How does an antibody grip a surface where charged side chains lie among aromatic and greasy ones? It must cover the nonpolar patches without stranding a charge away from water. That is the problem posed by this SCP2 domain-containing protein from Eubacteriales, and our binder is an antibody Fv.

Target: MTYAEFFSEIKGKFMEADVSDISEHLAYQFNIVGEAEGIFYVEVKDGAICVEPYEYFDRDAMFTGKAETFMKIAAGKLDPVLAVTLQKLKVEGDIGKALRLKEFIDKKSNSDNES

Starting design: VH: EVQLQQSGPELVKPGASVKMSCKASGYTFATYAMHWVKQKPGQGLEWIGYIQPYKGDAKYNEKFKGKATLTSDKSSSTAYMELSSLTSEDSAVYYCARGFYDDYWGQGTLVTVSA VL: DIVMTQSPATLSVTPGDRVSLSCRASQSVGNELHWYRQKSHESPRLLIKYANTLESGIPSRFSGSGSGSDFTLSINSVEPEDVGVYYCQNIYRFPFTFGSGTKLEIK

Backbone model:
């Protein structure tokens, strides 16, 4: 898997998120190590989400891990807290805001993944 | 290899302006923020701000708003800092640095403000 | 602004000594703190990132510990090449302030 392929898929998953009820500004930096190495950011502002293949230096939290780990989390197949416990995901910065990541993954929007 | 090459030393008079450059090579310039750091002779380090070349957005330490202006030129992979209304307090070495996760610093640009 | 307070201001040691340098933040920065060494007439060099992660190419005699607001850089056995000024830096929120530095010198 190339970085471009990975980024296209992960961006698609994040853009499915329902963030309309999130009023605070959230910014996350993602560092992909190993296969598909690269970076991207996710920003939630004014109920909208933005995903770009660039550094967001003024982020609230930063995540480091392998592409497969992030794909499993985005697919709901790996809980992010468990991933940190298993040392598959490193989290730095504001842990409280990092835990809000699950709100993007719950896929409460018009996606096929209802919970 | 990542390299940051800064412009040469400047000797300038009070009240003037100076613009220095930081030319990047060995990576995709637009992807990463470029930070600027001031160090007066024999003294500590001060963070000035950063420029994000992808958007052209700059963020400043409040202390340096109105003193420093950060810009970049993606086509030449070069970041710039302009200092205005120079005083003896502006005499320092100025460093550019790519992010703080990786250890890439320019060699510094000495600015001497002398009547 | 987060104020980074380093102590001692100067530390004079004999080669082989174990030393500890202190950095305190005026509010919690979690683990978002870097340590640098600056030798005379050189750019700063990153030693420790995110409080306790040794940067590639830095000798294993260097280590970092602490979290929140109280941090320590340790040198297990000081060598003459370790002379310089050591800075901590808040990388948690703007402005990304540095400490005032600890000058390490050999007796």
């Amino acid at each position: 898997m190339t970085y471009a392929e990975f980024f296209s898929e992960i961006k698609g998953k994040f853009m499915e998120a329902d963030v309309s009820d999130i009023s605070e500004h959230l910014a996350y930096q993602f560092n992909i190590v190993g296969e598909a190495e690269g970076i991207f950011y996710v920003e939630v502002k004014d109920g909208a989400i933005c995903v770009e293949p660039y550094e967001y230096f003024d982020r609230d939290a930063m995540f480091t891990g392998k592409a497969e780990t992030f794909m499993k989390i985005a697919a709901g197949k790996l809980d992010p807290v468990l991933a940190v416990t298993l040392q598959k995901l490193k989290v730095e910065g504001d842990i409280g805001k990092a835990l809000r990541l699950k709100e993007f993954i719950d896929k409460k929007s018009n996606s096929d993944n209802e919970s | 290899e990542v390299q940051l090459q800064q412009s040469g030393p400047e000797l300038v008079k009070p009240g003037a302006s100076v613009k220095m450059s930081c030319k990047a090579s060995g990576y995709t310039f637009a992807t990463y923020a470029m930070h600027w750091v001031k160090q007066k002779p024999g003294q500590g380090l001060e963070w000035i701000g950063y420029i994000q070349p992808y958007k052209g957005d700059a963020k400043y330490n409040e202390k340096f708003k109105g003193k420093a202006t950060l810009t970049s030129d993606k086509s030449s992979s070069t970041a710039y800092m302009e200092l205005s209304s120079l005083t003896s307090e502006d005499s320092a070495v100025y460093y550019c640095a790519r992010g703080f996760y990786d250890d890439y610093w320019g060699q510094g640009t000495l600015v001497t403000v002398s009547a | 602004d987060i104020v980074m307070t380093q102590s001692p201001a100067t530390l004079s040691v004999t080669p082989g000594d174990r030393v500890s340098l202190s950095c305190r933040a005026s509010q919690s920065v979690g683990n978002e703190l870097h340590w640098y060494r600056q030798k005379s007439h050189e750019s700063p060099r990153l030693l420790i990132k995110y409080a306790n992660t040794l940067e590639s190419g830095i000798p294993s005699r260097f280590s970092g510990s602490g979290s929140g607001s109280d941090f320590t850089l340790s040198i297990n056995s000081v060598e003459p090449e370790d002379v310089g000024v050591y800075y901590c830096q808040n990388i948690y929120r703007f402005p990304f302030t540095f400490g005032s530095g600890t000058k390490l010198e050999i007796k």

All structures and binding effects here are computed, not measured. Residues are numbered sequentially along each chain, without an antibody numbering scheme. Each mutant is built on and compared with the template, the best design so far.

## Mutant 1

Problem: Heavy A33 hydrogen-bonds through its backbone to target E55, while heavy Y54 bonds to target Y41 and rests against target Y54. What would you expect heavy A33->K/Y54->E to do to binding, if anything?

Solution: Probably weaken it. No reliable pose emerges, so we cannot tell which new charge is responsible.

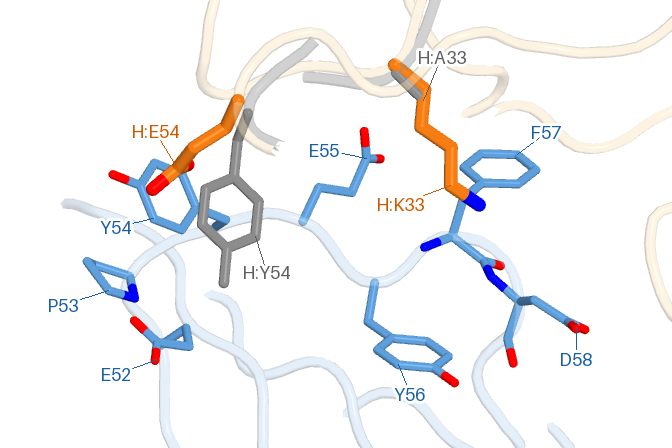
Heavy A33->K/Y54->E overlaid on the template's pose near target Y54, E55 and F57, with old side chains gray, new ones orange and target residues blue. Throughout, dashed lines are the polar contacts of just the one model drawn; the discussion ignores those that don't recur across predictions.

## Mutant 2

Problem: Heavy Y32 lies against target I39, and heavy Y54 meets target Y41 and Y54. Does heavy Y32->M/Y54->F strengthen or weaken the predicted complex?

Solution: It weakens it, and the pose is uncertain. Both edits remove a hydroxyl, but their effects cannot be separated.

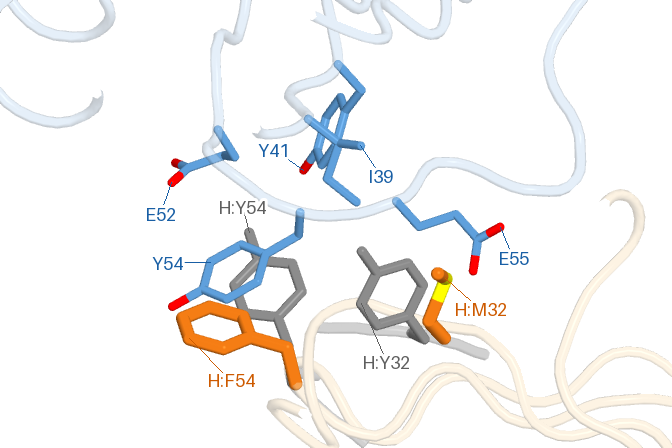
Heavy Y32->M/Y54->F overlaid on the template's pose near target I39, Y41 and Y54.

## Mutant 3

Problem: In CDR-H3, heavy Y101 leans on target M62. What is the expected binding outcome of heavy Y101->T?

Solution: Probably improved binding, and this becomes the template. The threonine makes no lasting contact, so the contacts do not explain the gain. Perhaps a smaller residue fits more easily.

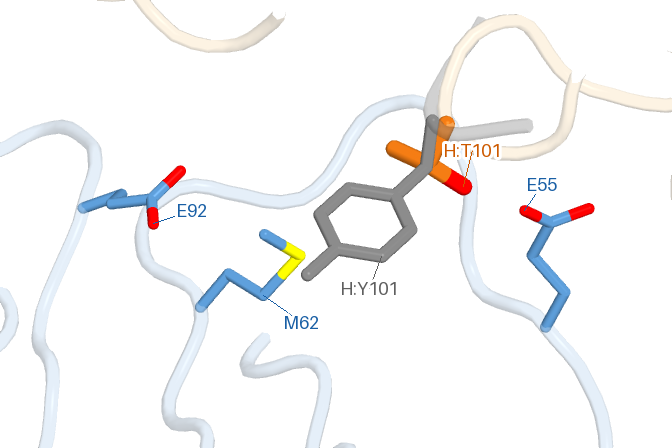
Heavy Y101->T near target E55, M62 and E92.

## Mutant 4

Problem: Heavy T31 touches target I39 and shares a backbone hydrogen bond with target E55; heavy Y54 nestles against target Y41 and Y54. Describe the change in predicted affinity from heavy T31->N/Y54->W.

Solution: Predicted affinity falls sharply, with no dependable pose. Losing threonine's methyl or adding tryptophan's bulk could each spoil the fit.

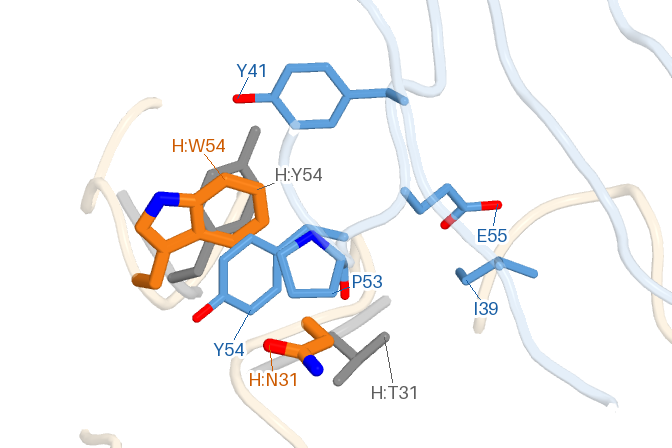
Heavy T31->N/Y54->W overlaid on the template's pose near target I39, Y41 and Y54.

## Mutant 5

Problem: Heavy A33 offers target E55 a backbone bond, heavy F100 contacts target F57, and light G30 has no steady partner. What would you expect of heavy A33->Y/F100->L with light G30->K?

Solution: Probably much stronger binding, and all three edits enter the template. Heavy Y33 keeps the bond, adds another to the backbone of target E55, and covers target E55 and F57. Heavy L100 only grazes target E55, and light K30 finds no partner.

The pose shifts, bringing heavy T28 onto target Y3 and E37. Heavy Y54 leaves target Y41, and two salt bridges disappear: heavy K59 to target D58, and light E32 to target R59. The new packing and hydrogen bonds plausibly outweigh these losses, though no single edit can claim the credit.

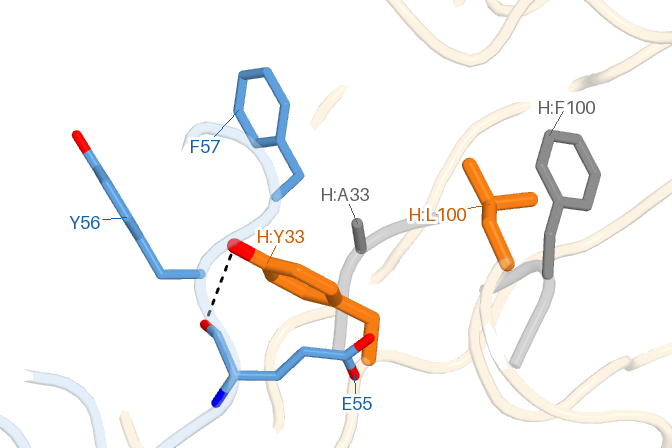
Heavy A33->Y/F100->L beside target E55, Y56 and F57.

## Mutant 6

Problem: Heavy T28 now sits against target Y3 and hydrogen-bonds to both the side chain and backbone of target E37. Does heavy T28->V strengthen or weaken the predicted complex?

Solution: It weakens it greatly. Valine still reaches target Y3, but the bonds to target E37 vanish, and neighboring heavy T31 and Y32 lose contacts too. Since valine has nearly threonine's shape, the hydroxyl seems to anchor this stretch of CDR-H1.

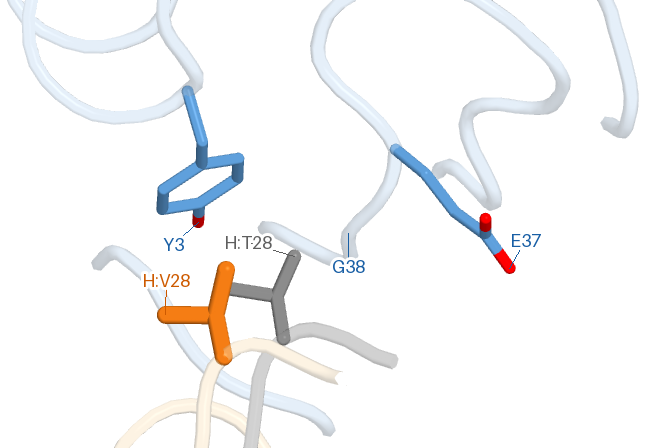
Heavy T28->V beside target Y3, E37 and G38.

## Mutant 7

Problem: Heavy Y27 brushes target E37, and heavy Y54 rests on target P53 and Y54. What is the expected binding outcome of heavy Y27->H/Y54->R?

Solution: Probably greatly diminished binding. The histidine holds nothing, while the arginine bonds to target Y41 and lies against target E52 and Y54. The pose moves and pulls heavy T28 from target Y3 and E37, which may cost more than the new contacts repay.

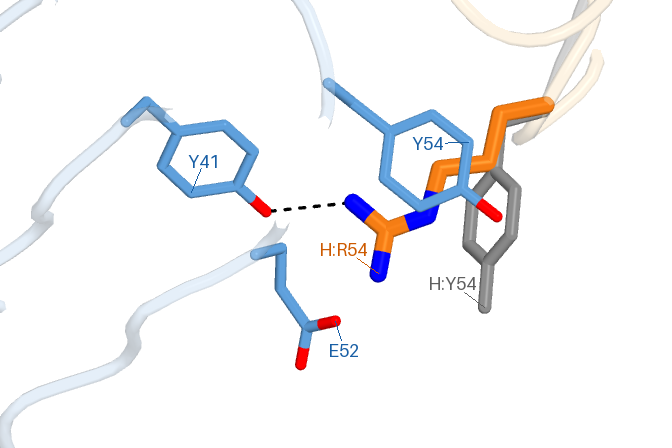
Heavy Y54->R near target Y41, E52 and Y54, with the template overlaid on the new pose.

## Mutant 8

Problem: Take heavy Y54 alone, with its ring against target P53 and Y54. Describe the change in predicted affinity from heavy Y54->E.

Solution: Predicted affinity falls steeply, and no trustworthy pose remains. A carboxylate is presumably a poor substitute for a ring against proline and tyrosine, especially in an acidic loop.

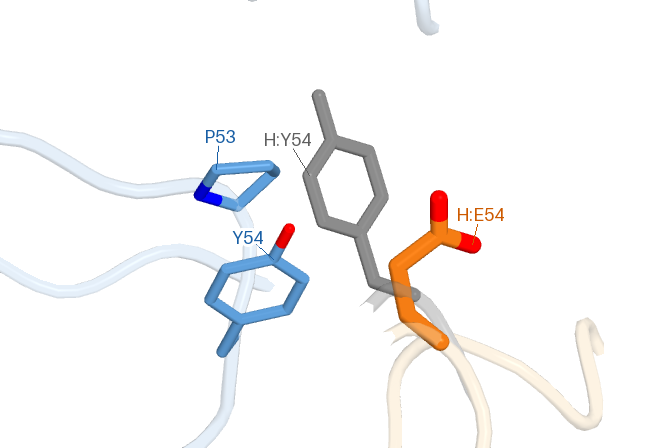
Heavy Y54->E beside target P53 and Y54.

## Mutant 9

Problem: In CDR-H2, heavy Q52 also touches target Y54. What would you expect heavy Q52->V to do to binding?

Solution: Probably weaken it. Valine makes no steady contact, the pose slides, and heavy T28 loses target Y3 and E37. Glutamine's longer reach may help keep the antibody seated.

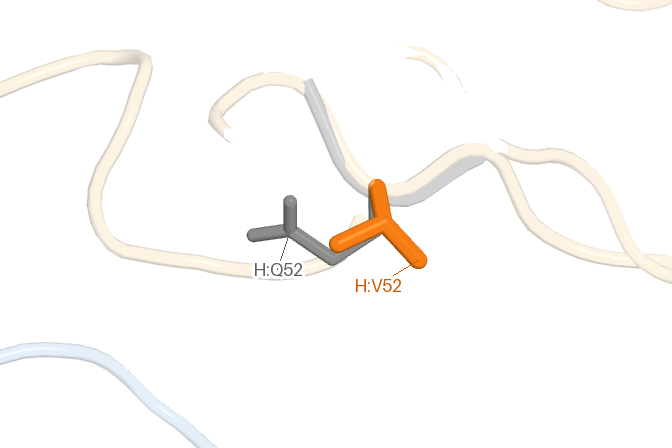
Heavy Q52->V with the template overlaid on the new pose and no target residue close enough to be drawn.

## Mutant 10

Problem: Heavy Y32 hydrogen-bonds to target E37 and packs against both it and target I39. Does heavy Y32->L strengthen or weaken the predicted complex?

Solution: It weakens it severely, leaving the pose unresolved. Leucine could suit an isoleucine neighbor, but it has neither the broad ring nor the hydroxyl that apparently serve the glutamate.

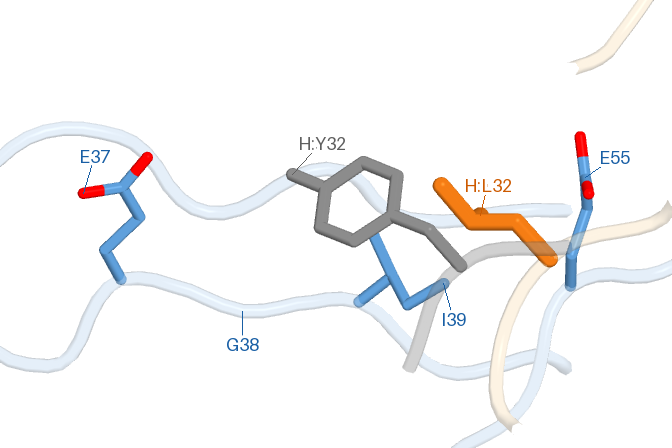
Heavy Y32->L near target E37, I39 and E55.

## Mutant 11

Problem: Heavy Y33 holds target E55 and F57. Light F96 also presses on target F57, which heavy Y50 merely skims. What is the expected binding outcome of heavy Y33->E/Y50->G with light F96->I?

Solution: Probably much diminished binding. The glutamate still packs there and bonds to the backbone of target F57, but its charge lies close to target E55. The glycine hardly touches, the isoleucine loses contact, and heavy T28 lets go. Repulsion and thinner cover for target F57 may both contribute.

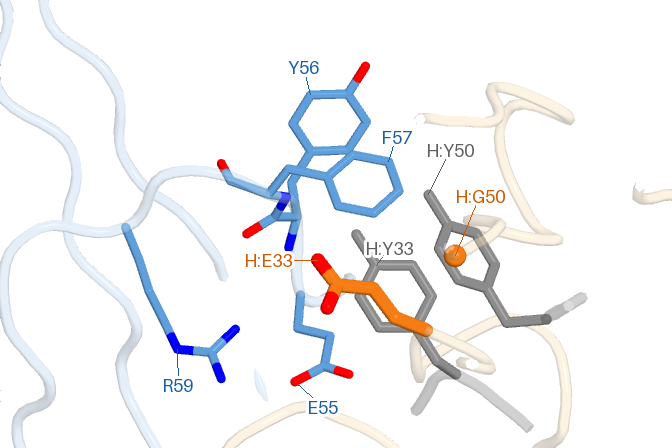
Heavy Y33->E/Y50->G near target E55, F57 and R59.

## Mutant 12

Problem: Return to heavy T28, which engages target Y3 and E37. Describe the change in predicted affinity from heavy T28->G.

Solution: Predicted affinity drops sharply, without a credible pose. Glycine, like valine, lacks the hydroxyl, and it also gives up the carbons that meet target Y3. Both results suggest that the backbone alone cannot hold target E37.

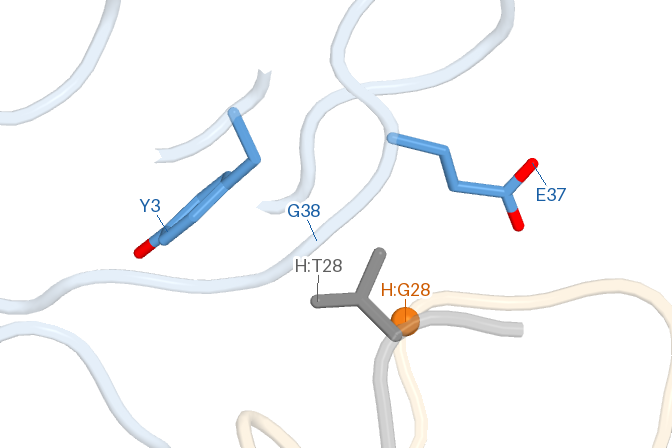
Heavy T28->G beside target Y3, E37 and G38.

## Mutant 13

Problem: Heavy Y54 covers target P53 and Y54, and in the current template heavy T101 reaches target M62. What would you expect of heavy Y54->A/T101->A?

Solution: Probably far weaker binding, with no convincing pose. Two alanines likely leave too little surface for packing, though we cannot divide the loss between them.

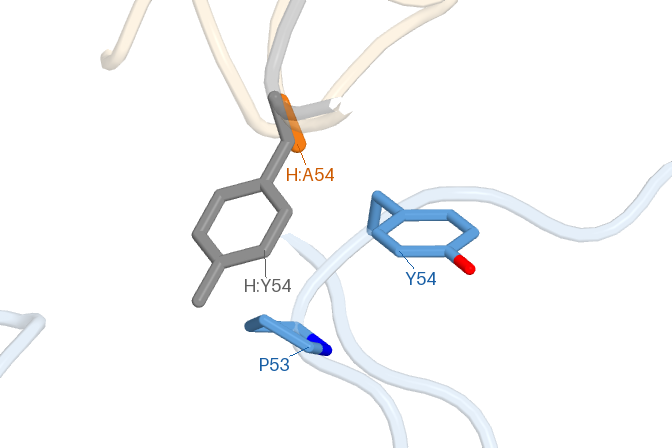
Heavy Y54->A overlaid on the template's pose near target P53 and Y54.

## Mutant 14

Problem: Heavy Y32 gives target E37 a hydrogen bond and lies across target E37 and I39. Does heavy Y32->H strengthen or weaken the predicted complex?

Solution: It weakens it greatly. Histidine keeps the bond and the contact with target I39, losing only the packing on target E37. That hardly explains so large a drop, but it suggests tyrosine's size and geometry matter beyond the bond.

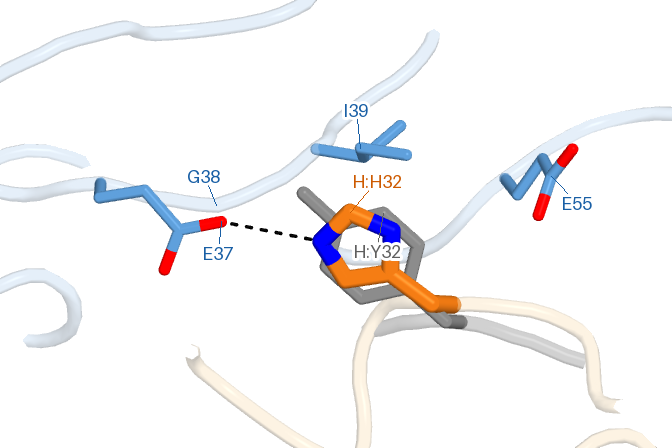
Heavy Y32->H near target E37, I39 and E55.

## Mutant 15

Problem: Heavy Y32 engages target E37 and I39. In CDR-L3, light F94 meets target F57, while light Y92 has no regular partner. What is the expected binding outcome of heavy Y32->F with light Y92->R/F94->W?

Solution: Probably greatly diminished binding, and the pose is in doubt. Phenylalanine cannot hydrogen-bond to target E37, but either light-chain edit could also be responsible.

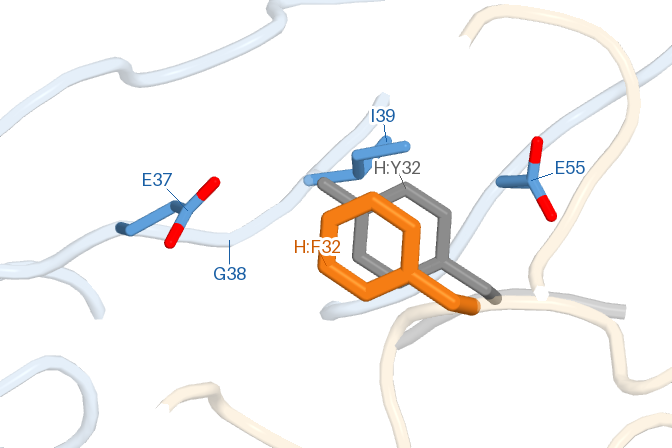
Heavy Y32->F near target E37, I39 and E55.

## Mutant 16

Problem: Light Y92 makes no lasting contact, and light F96 sits against target F57. Describe the change in predicted affinity from light Y92->N/F96->L.

Solution: Predicted affinity rises, and both edits join the template. The leucine keeps the contact with target F57, the asparagine just grazes that ring, and heavy Y33 gains a bond to its backbone. Smaller side chains may let the target loop settle in, though neither edit is tested alone.

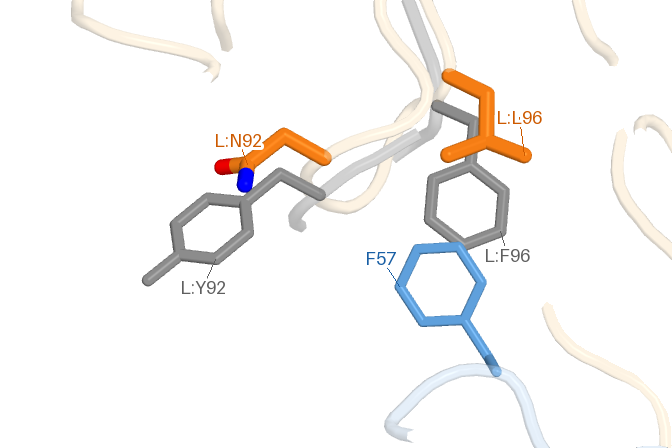
Light Y92->N/F96->L beside target F57.

## Mutant 17

Problem: Heavy Y27 lightly touches target E37, and heavy K55 lies along target Y54. What would you expect heavy Y27->L/K55->R to do to binding?

Solution: Probably weaken it greatly. With no reliable pose, the cause stays open. Both mutants that replace heavy Y27 fare badly, hinting that it supports CDR-H1, but each carries a second edit.

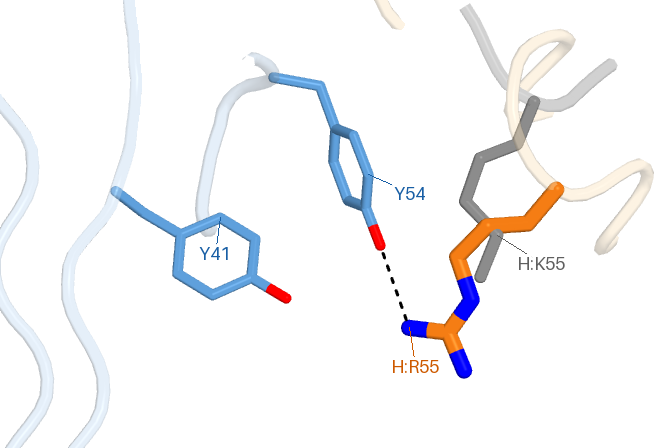
Heavy K55->R near target Y41 and Y54.

## Mutant 18

Problem: Light K49, a framework residue, forms a salt bridge with target E92 but lies near the like charge of target K90. Light R93 skims target F57. Does light K49->Y/R93->S strengthen or weaken the predicted complex?

Solution: It weakens it. The tyrosine bonds to and rests on target E92, and the serine still skims target F57. However, heavy Y32, Y33 and T101 each lose a contact. Relieving the repulsion seems not to repay those losses and the missing salt bridge.

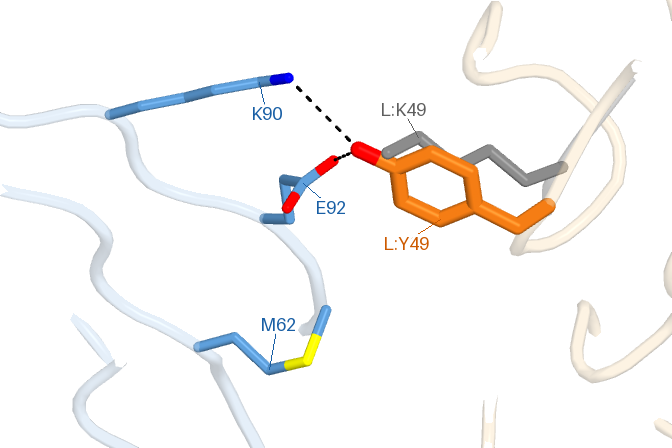
Light K49->Y near target M62, K90 and E92.

## What this target wants

The best design is mutant 16, which carries heavy A33->Y/F100->L/Y101->T and light G30->K/Y92->N/F96->L. It has a confidently modelled interface and is predicted to bind far better than the start.

Final design: VH: EVQLQQSGPELVKPGASVKMSCKASGYTFATYYMHWVKQKPGQGLEWIGYIQPYKGDAKYNEKFKGKATLTSDKSSSTAYMELSSLTSEDSAVYYCARGLTDDYWGQGTLVTVSA VL: DIVMTQSPATLSVTPGDRVSLSCRASQSVKNELHWYRQKSHESPRLLIKYANTLESGIPSRFSGSGSGSDFTLSINSVEPEDVGVYYCQNINRFPLTFGSGTKLEIK

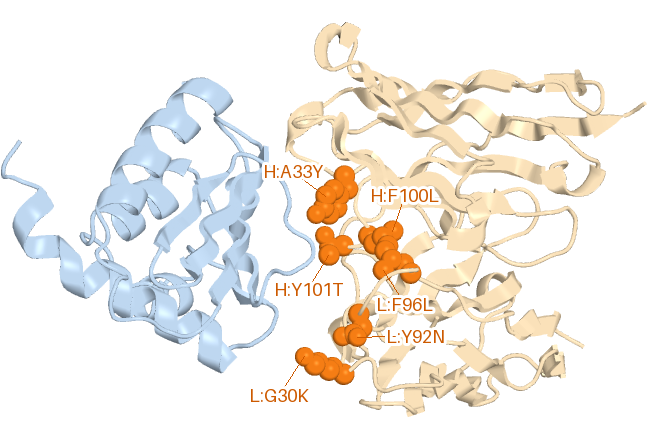
The final complex, with the target pale blue, the binder pale orange and side chains that differ from the start as orange spheres.

The predictions favor a grip led by CDR-H1. Target E37 wants well-placed hydroxyls, from threonine at heavy 28 and tyrosine at heavy 32. Those residues and heavy T31 also cover target Y3, on a helix, and I39, on a strand.

Along the target loop from P53 to F57, the predictions favor packing combined with backbone hydrogen bonds. Heavy Y33 supplies both at target E55 and F57, while heavy Y54, Q52 and K55 gather around target Y54. Nonpolar light F94 and L96 flank target F57. Beyond this loop, threonine is preferred to tyrosine at heavy 101, near target M62; light Y50 bonds to target R59, and light K49 pairs with target E92.

The predictions argue against removing the hydroxyl at heavy 28, shrinking heavy Y32, replacing heavy Q52 with valine, or putting an acid at heavy 54 and possibly heavy 33. Be wary, too, of new contacts that come with a displaced heavy T28, since every mutant seen to pull it from target E37 is predicted to bind less well.